Side-chain replacements in a minibinder against a Vibrio ComEA protein

The target was a ComEA family DNA-binding protein from an unclassified Vibrio, possibly a single domain of it.

Target sequence: MTEHVLPMAGDKYEGIEITVNINTGTIEELSTLLLGVGEKKAQLIIDYRDEHGPFQSAEDLMQVKGIGPSTIEKNSKRIRL

Starting minibinder sequence: HLEELLKYVNKEGEPIYIRIDKKGEVEAHAIIRRKKDYIILIVNTNSKKDFDILVKAFRREFKDWKIRPKQDGKNFYIITLKKRLKLQ

Here is the predicted structure of the unmutated complex.
Amino acid sequence: MTEHVLPMAGDKYEGIEITVNINTGTIEELSTLLLGVGEKKAQLIIDYRDEHGPFQSAEDLMQVKGIGPSTIEKNSKRIRL
Amino acid sequence: HLEELLKYVNKEGEPIYIRIDKKGEVEAHAIIRRKKDYIILIVNTNSKKDFDILVKAFRREFKDWKIRPKQDGKNFYIITLKKRLKLQ
Repeated sequence: MTEHVLPMAGDKYEGIEITVNINTGTIEELSTLLLGVGEKKAQLIIDYRDEHGPFQSAEDLMQVKGIGPSTIEKNSKRIRL
Repeated sequence: HLEELLKYVNKEGEPIYIRIDKKGEVEAHAIIRRKKDYIILIVNTNSKKDFDILVKAFRREFKDWKIRPKQDGKNFYIITLKKRLKLQ
């Protein structure tokens, strides 16, 4: 397999189009792809959507304990529905 | 190729962005991270054709890894590869 690898410099995230679906993402996807979201918060996201139904917007993630506006902002290009 | 990819995983837990391009026919983006007890690579591509090509290539080159391909929406394909780090 031939591939090009571009290591990320520090925590800079320019040009990256990798995203995660917050309504179907697994704990591994959520906790790996969302900045500031570890396994505990990823499980809370899953618990919330299982109880309340799918998120209708990225901002609806703030209903999950420990997720605030800064988390939404730094993940704004990574969140898919 | 696997050995080169592992060189970029610095054991610090930092995500490493990877762009995958196979002779201009395949495009995918990926993040690789080392976690406490496993290494995880998550790959996105927007094309069924690219997805099928990548799955076959990953199964050939990452034989020891757990590989979970899936479709995650219209034109959104994900391949998750995990390798447990064996500790005594």

All structures here were generated by a model, and the effects on binding were predicted from them, not measured.

Trial 1. The replacement K35R changed a binder loop lysine that hydrogen-bonded to Ser31 and Thr32 in a target helix. Predicted binding was essentially unchanged, and the starting sequence remained the best design so far. Arg35 bonded to the backbone of Ser31 but not to Thr32, while binder Tyr38 gained packing against target Glu39. Lysine and arginine are both long, positively charged hydrogen-bond donors, which probably let either serve here.

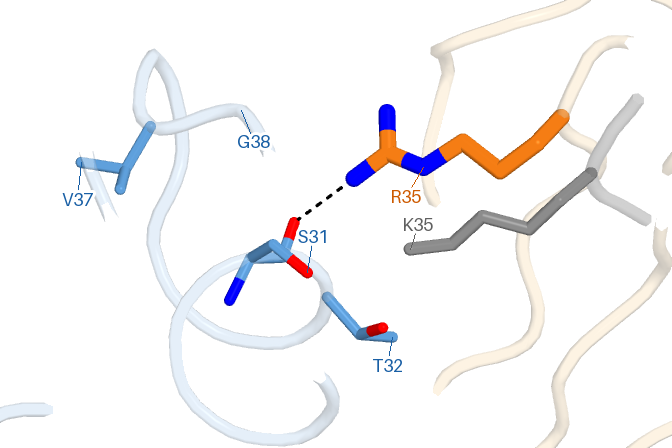
K35R beside target Ser31, Thr32, Val37 and Gly38, with the old side chain gray, the new one orange and the target's residues blue. Each close-up shows one of several predicted models, with close polar atoms joined by dashes; the description keeps to bonds found in a majority of the models.

Trial 2. K22Q, E61N and F76Y were made together. In the binder, loop residue Lys22 grazed target Thr2, Glu61 in the second helix had no lasting contact, and Phe76 in the fifth strand lay against target Arg80. The modelled interface neither improved nor deteriorated, and the set was not kept. Gln22 packed on target Met1, and Asn61 stayed clear of the target. Tyr76 still rested on Arg80 and added hydrogen bonds to target Thr19, including its backbone, but binder Asn44 lost its own bond to that backbone. The tyrosine hydroxyl may simply have displaced an existing partner.

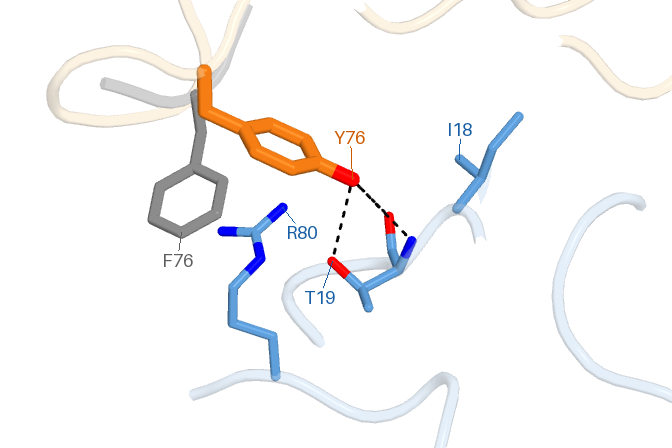
F76Y with target Ile18, Thr19 and Arg80.

Trial 3. F58R replaced a phenylalanine in the binder's second helix that made no persistent contact with the target. The result was a large predicted loss, and the replacement was discarded. The model could no longer place the binder with confidence. Lost target contacts cannot explain this, but Phe58 may have belonged to the binder's hydrophobic core, where a charged arginine would disturb the fold.

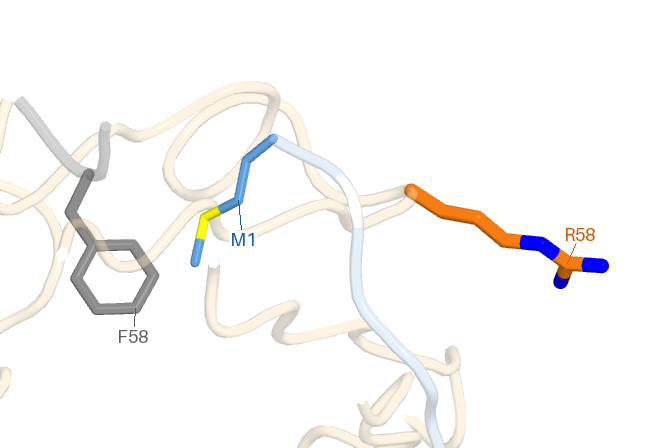
F58R near target Met1, with the variant laid onto the earlier design's pose.

Trial 4. I40A shortened Ile40, which sat in the binder's third strand and packed against Glu28 in a target helix. By the model, this variant was far less likely to bind, so Ile40 stayed. No reliable binding arrangement emerged. Although glutamate ends in a charge, its hydrocarbon stem offers a surface for packing, and alanine's methyl group was probably too small to cover it.

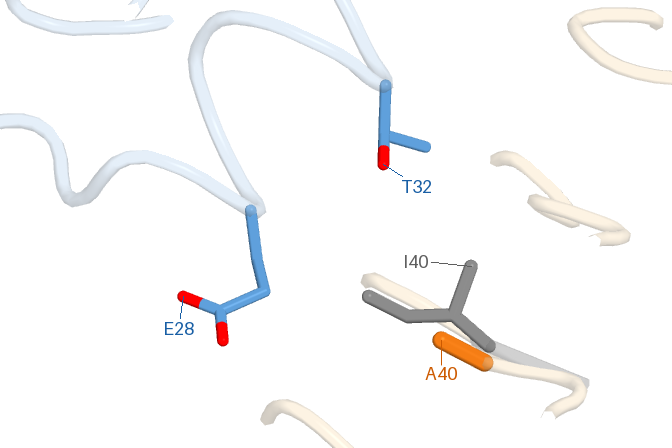
I40A with target Glu28 and Thr32, the variant overlaid on the earlier design's pose.

Trial 5. In the binder's first strand, R19K exchanged an arginine that lightly brushed His4, Val5 and Leu6 of a target strand. The exchange was computed to be neutral and was not carried forward. Lys19 still skimmed His4 and Val5. With the positive charge retained and the contacts so light, little appeared to depend on arginine's guanidinium group.

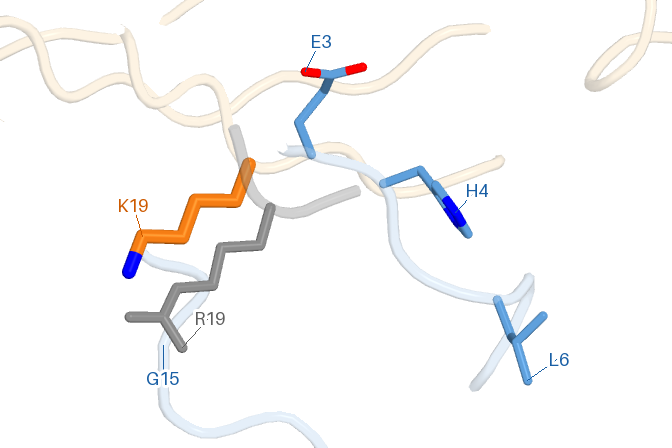
R19K alongside target Glu3, His4, Leu6 and Gly15.

Trial 6. I31E, R33L and K35M altered the binder's second strand and the following loop. Ile31 had packed on target Ile18 and Leu33. Arg33 had lain against target Thr32 and bonded to the backbone of Ser31, and Lys35 had bonded to both Ser31 and Thr32. The combination was predicted to weaken binding severely and was dropped. The binder's position on the target became uncertain. Glutamate would bring a charge to a hydrophobic patch, while leucine and methionine cannot donate side-chain hydrogen bonds. Any of these could have mattered, and the trial did not separate them.

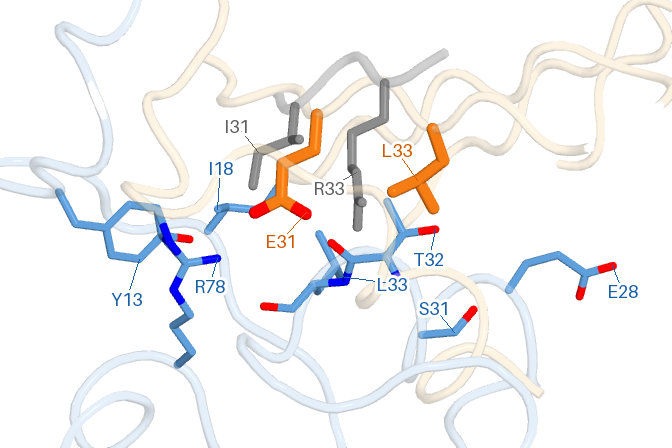
I31E and R33L, superimposed on the earlier design's pose, with target Tyr13, Ile18, Glu28, Ser31, Thr32, Leu33 and Arg78.

Trial 7. Y8Q removed an aromatic ring from the binder's first helix, where it had rested on target Val5 and Pro7. The model predicted no appreciable gain or loss, and the best design so far kept Tyr8. Gln8 made no regular contact with the target. The ring's packing therefore seemed dispensable, a reminder that a visible contact need not contribute much.

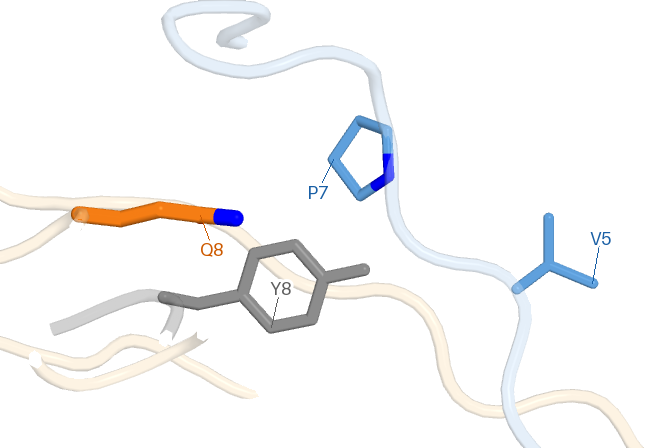
Y8Q next to target Val5 and Pro7.

Trial 8. E61N was tried alone, removing a negative charge from the binder's second helix at a position with no sustained target contact. Predicted binding held level, and the replacement was not adopted. Asn61 did not engage the target either. As in trial 2, the position appeared to accept a neutral polar residue as readily as an acidic one.

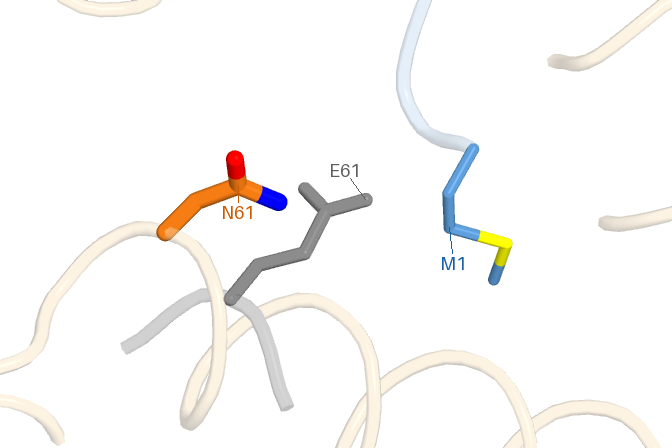
E61N in the vicinity of target Met1.

Trial 9. I40S put a small polar residue in place of the binder isoleucine that packed on target Glu28. The modelled interface deteriorated sharply, and Ile40 was again retained. As with alanine, the model found no convincing placement for the binder. Since a small nonpolar residue and a small polar one fared alike, the likely common cause was the loss of isoleucine's hydrophobic bulk.

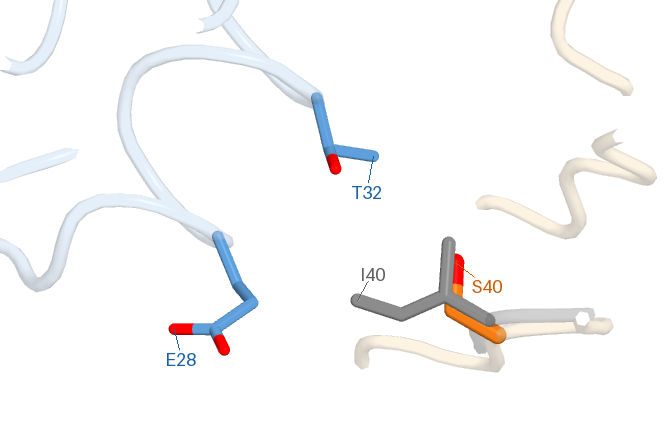
I40S with target Glu28 and Thr32, shown in the earlier design's pose.

Trial 10. Y17V replaced a tyrosine in the binder's first strand that packed against target Met8 and Ile16. This gave a predicted gain, and the variant became the best design so far. Val17 packed on Met8 and Tyr13 of the target. Elsewhere, binder Tyr8 reached target Ala9 and the backbone of binder Gly13 bonded to target Arg78, although binder Lys35 lost its bond to Thr32. Valine suits a strand and takes less room than tyrosine, so in this sequence it may have let the neighboring regions settle closer to the target.

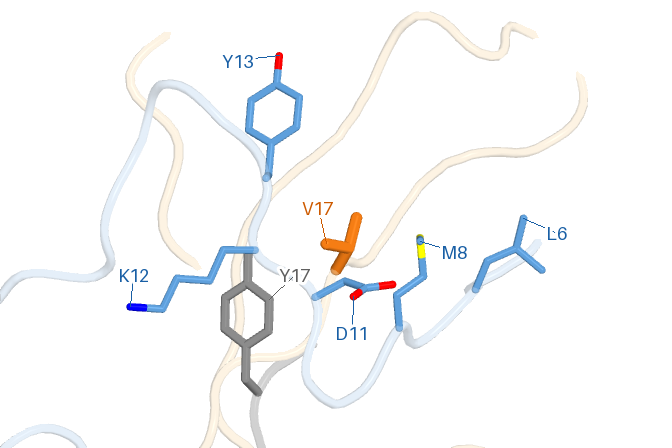
Y17V with target Leu6, Met8, Asp11, Lys12 and Tyr13, the old binder laid onto the new pose.

Trial 11. N44Q lengthened a side chain in the binder's third strand that packed on target Ile18 and hydrogen-bonded to the backbone of target Thr19. The replacement was computed to be favorable and joined Val17 in the best design so far. Gln44 kept both interactions, while a backbone hydrogen bond between binder Asp72 and target Arg80 disappeared. The contacts alone do not explain the gain, though the extra methylene may have allowed the amide to reach Thr19 with better geometry.

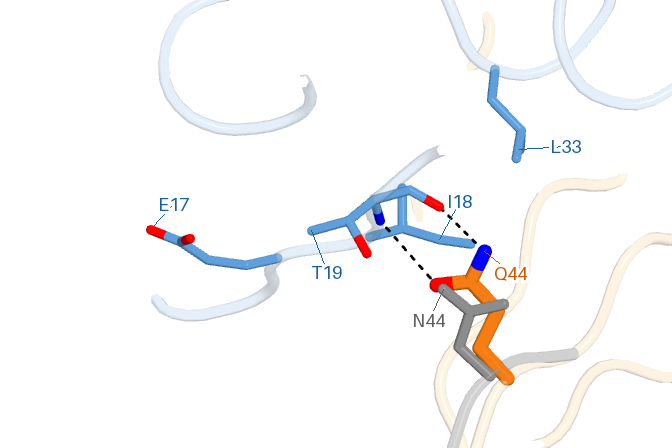
N44Q among target Glu17, Ile18, Thr19 and Leu33.

Trial 12. E12T, E14M and A30Y were introduced at once. In a binder loop, Glu12 grazed target Leu35, and Glu14 both packed on and hydrogen-bonded to target Tyr13. Ala30, in the second strand, lay at the fringe of target Ile18. A large predicted loss followed, and none of the replacements was kept. The binder shifted, leaving Thr12 and Met14 without stable contacts and Tyr30 only brushing target Val5 and Ile18. Binder Gly13 lost its bond to Arg78, although Lys35 regained the one to Thr32. Loss of the loop's polar attachment or crowding by the new ring could have been responsible, but no replacement was tested alone.

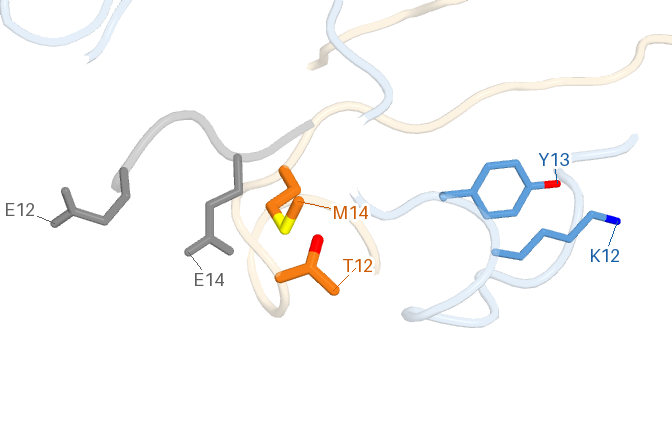
E14M and E12T near target Lys12 and Tyr13.

Trial 13. L2S changed a leucine at the start of the binder's first helix that had no consistent target contact. By the model, the variant was much less likely to bind, and it was set aside. Ser2 also stayed off the target, yet the binder moved. Its Gly13 lost the bond to target Arg78, its Ile18 left target Val5, and its Arg19 left target Met8. The effect was probably indirect, with leucine helping to hold the helix against the rest of the binder.

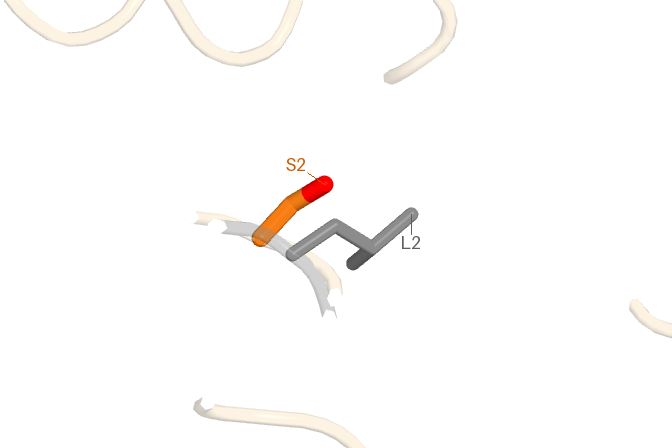
L2S, with no target residue close enough to be drawn.

Trial 14. V17Y, E25K and H29A combined a return to tyrosine with a charge reversal and a shorter side chain. In models of the best design so far, binder Val17 shared a backbone hydrogen bond with target Met8 and packed on Asp11 and Ile16. Binder Glu25, in a loop, had no steady partner, while His29 in the second strand packed on target Ile16 and bonded to the backbone of Glu17. The modelled interface improved, and all the replacements were carried forward. Tyr17 paired its backbone with target Leu6 and packed on Met8 and Tyr13. Ala29 sat against target Ile16 and Ile18, and Lys25 stayed out of contact. Binder Ile53 gained packing on target Met1, while Arg19 lost it on Met8. Alanine may have fitted the target's isoleucines more snugly, but no single replacement can take the credit. Given trial 10, tyrosine either suited these new surroundings or was outweighed by the other changes.

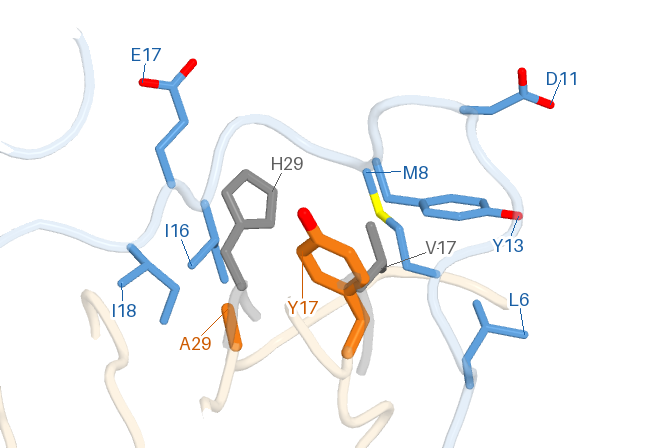
V17Y and H29A with target Leu6, Met8, Asp11, Tyr13, Ile16, Glu17 and Ile18.

Trial 15. L5Y enlarged a leucine in the binder's first helix that packed against target Val5. The replacement was computed to be strongly unfavorable, so Leu5 remained. The model gave no dependable position for the binder. A rigid ring with a polar hydroxyl probably did not fit the space that leucine filled between its helix and the target strand.

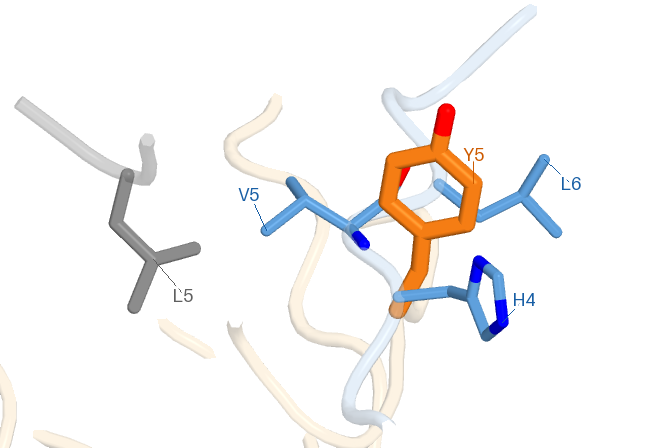
L5Y with target His4, Val5 and Leu6, the variant placed in the earlier design's pose.

Trial 16. K70M removed the charge from a lysine in the binder's fourth strand that formed a salt bridge with target Glu29. This was predicted to weaken binding greatly and was not kept. Met70 had no lasting contact, and the binder shifted. Its Leu5 came off target Val5, Tyr17 came off Met8, and Lys35 lost its bond to the backbone of Ser31. Methionine resembles lysine in length, so the missing charge was the likely cause. Lys70 may also have offset repulsion between Glu29 and nearby binder Asp72.

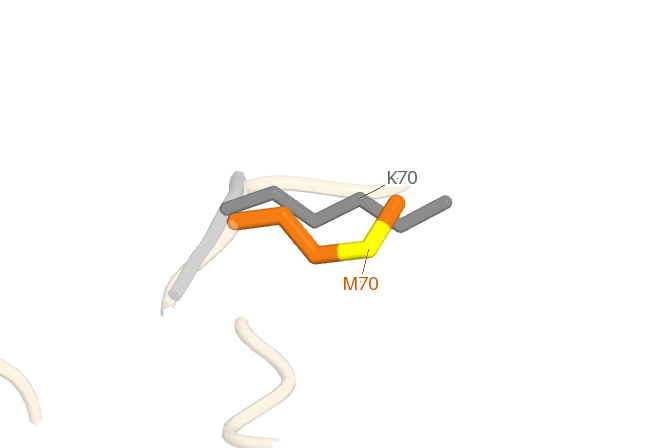
K70M with the old binder laid onto the new pose and no target residue near enough to be drawn.

The best design overall came from trial 14. It differed from the start by E25K, H29A and N44Q, with position 17 back at tyrosine. Its interface was modelled with confidence, and its predicted binding was far better than that of the starting design.

Final minibinder sequence: HLEELLKYVNKEGEPIYIRIDKKGKVEAAAIIRRKKDYIILIVQTNSKKDFDILVKAFRREFKDWKIRPKQDGKNFYIITLKKRLKLQ

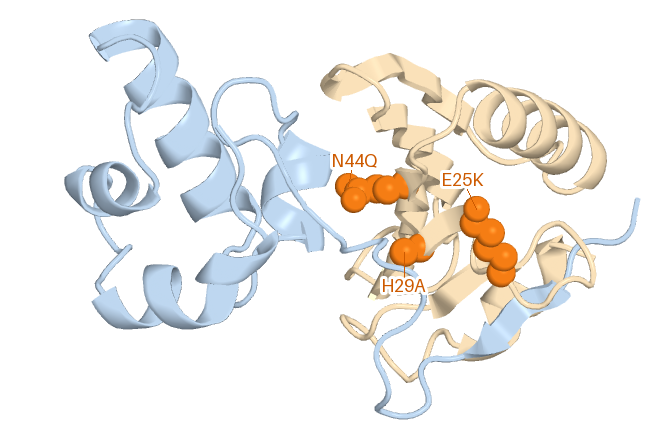
The whole final complex, with the target pale blue, the binder pale orange and the side chains that differ from the start as orange spheres.

For this target, the predictions favor a binder that lays hydrophobic side chains along the target helix from Glu28 to Leu33 and over neighboring Ile18. Position 40 needs bulk like isoleucine's, and Ile31 and Ile42 extend that surface, although neither was tested alone. Lys70 should keep its positive charge opposite target Glu29, and Lys82 makes a similar, untested salt bridge with Glu28. Position 35 accepts lysine or arginine as a donor to the backbone of target Ser31, and position 44 favors glutamine for reaching the backbone of Thr19.

Along the target's N-terminal segment, the predictions favor leucine at binder position 5 against Val5, with binder residues 17 and 19 pairing backbone to backbone with target Leu6 and His4. Position 17 can hold valine or tyrosine, apparently depending on its surroundings, and alanine at position 29 was part of the best combination. Positions 8, 19 and 61 tolerated the replacements tried. The changes to avoid are shrinking Ile40, neutralizing Lys70, putting tyrosine at position 5, and making the combined replacements at 31, 33 and 35 or at 12, 14 and 30. Leu2 and Phe58 are also best left hydrophobic, since residues with little target contact may still hold the binder in the shape its interface needs.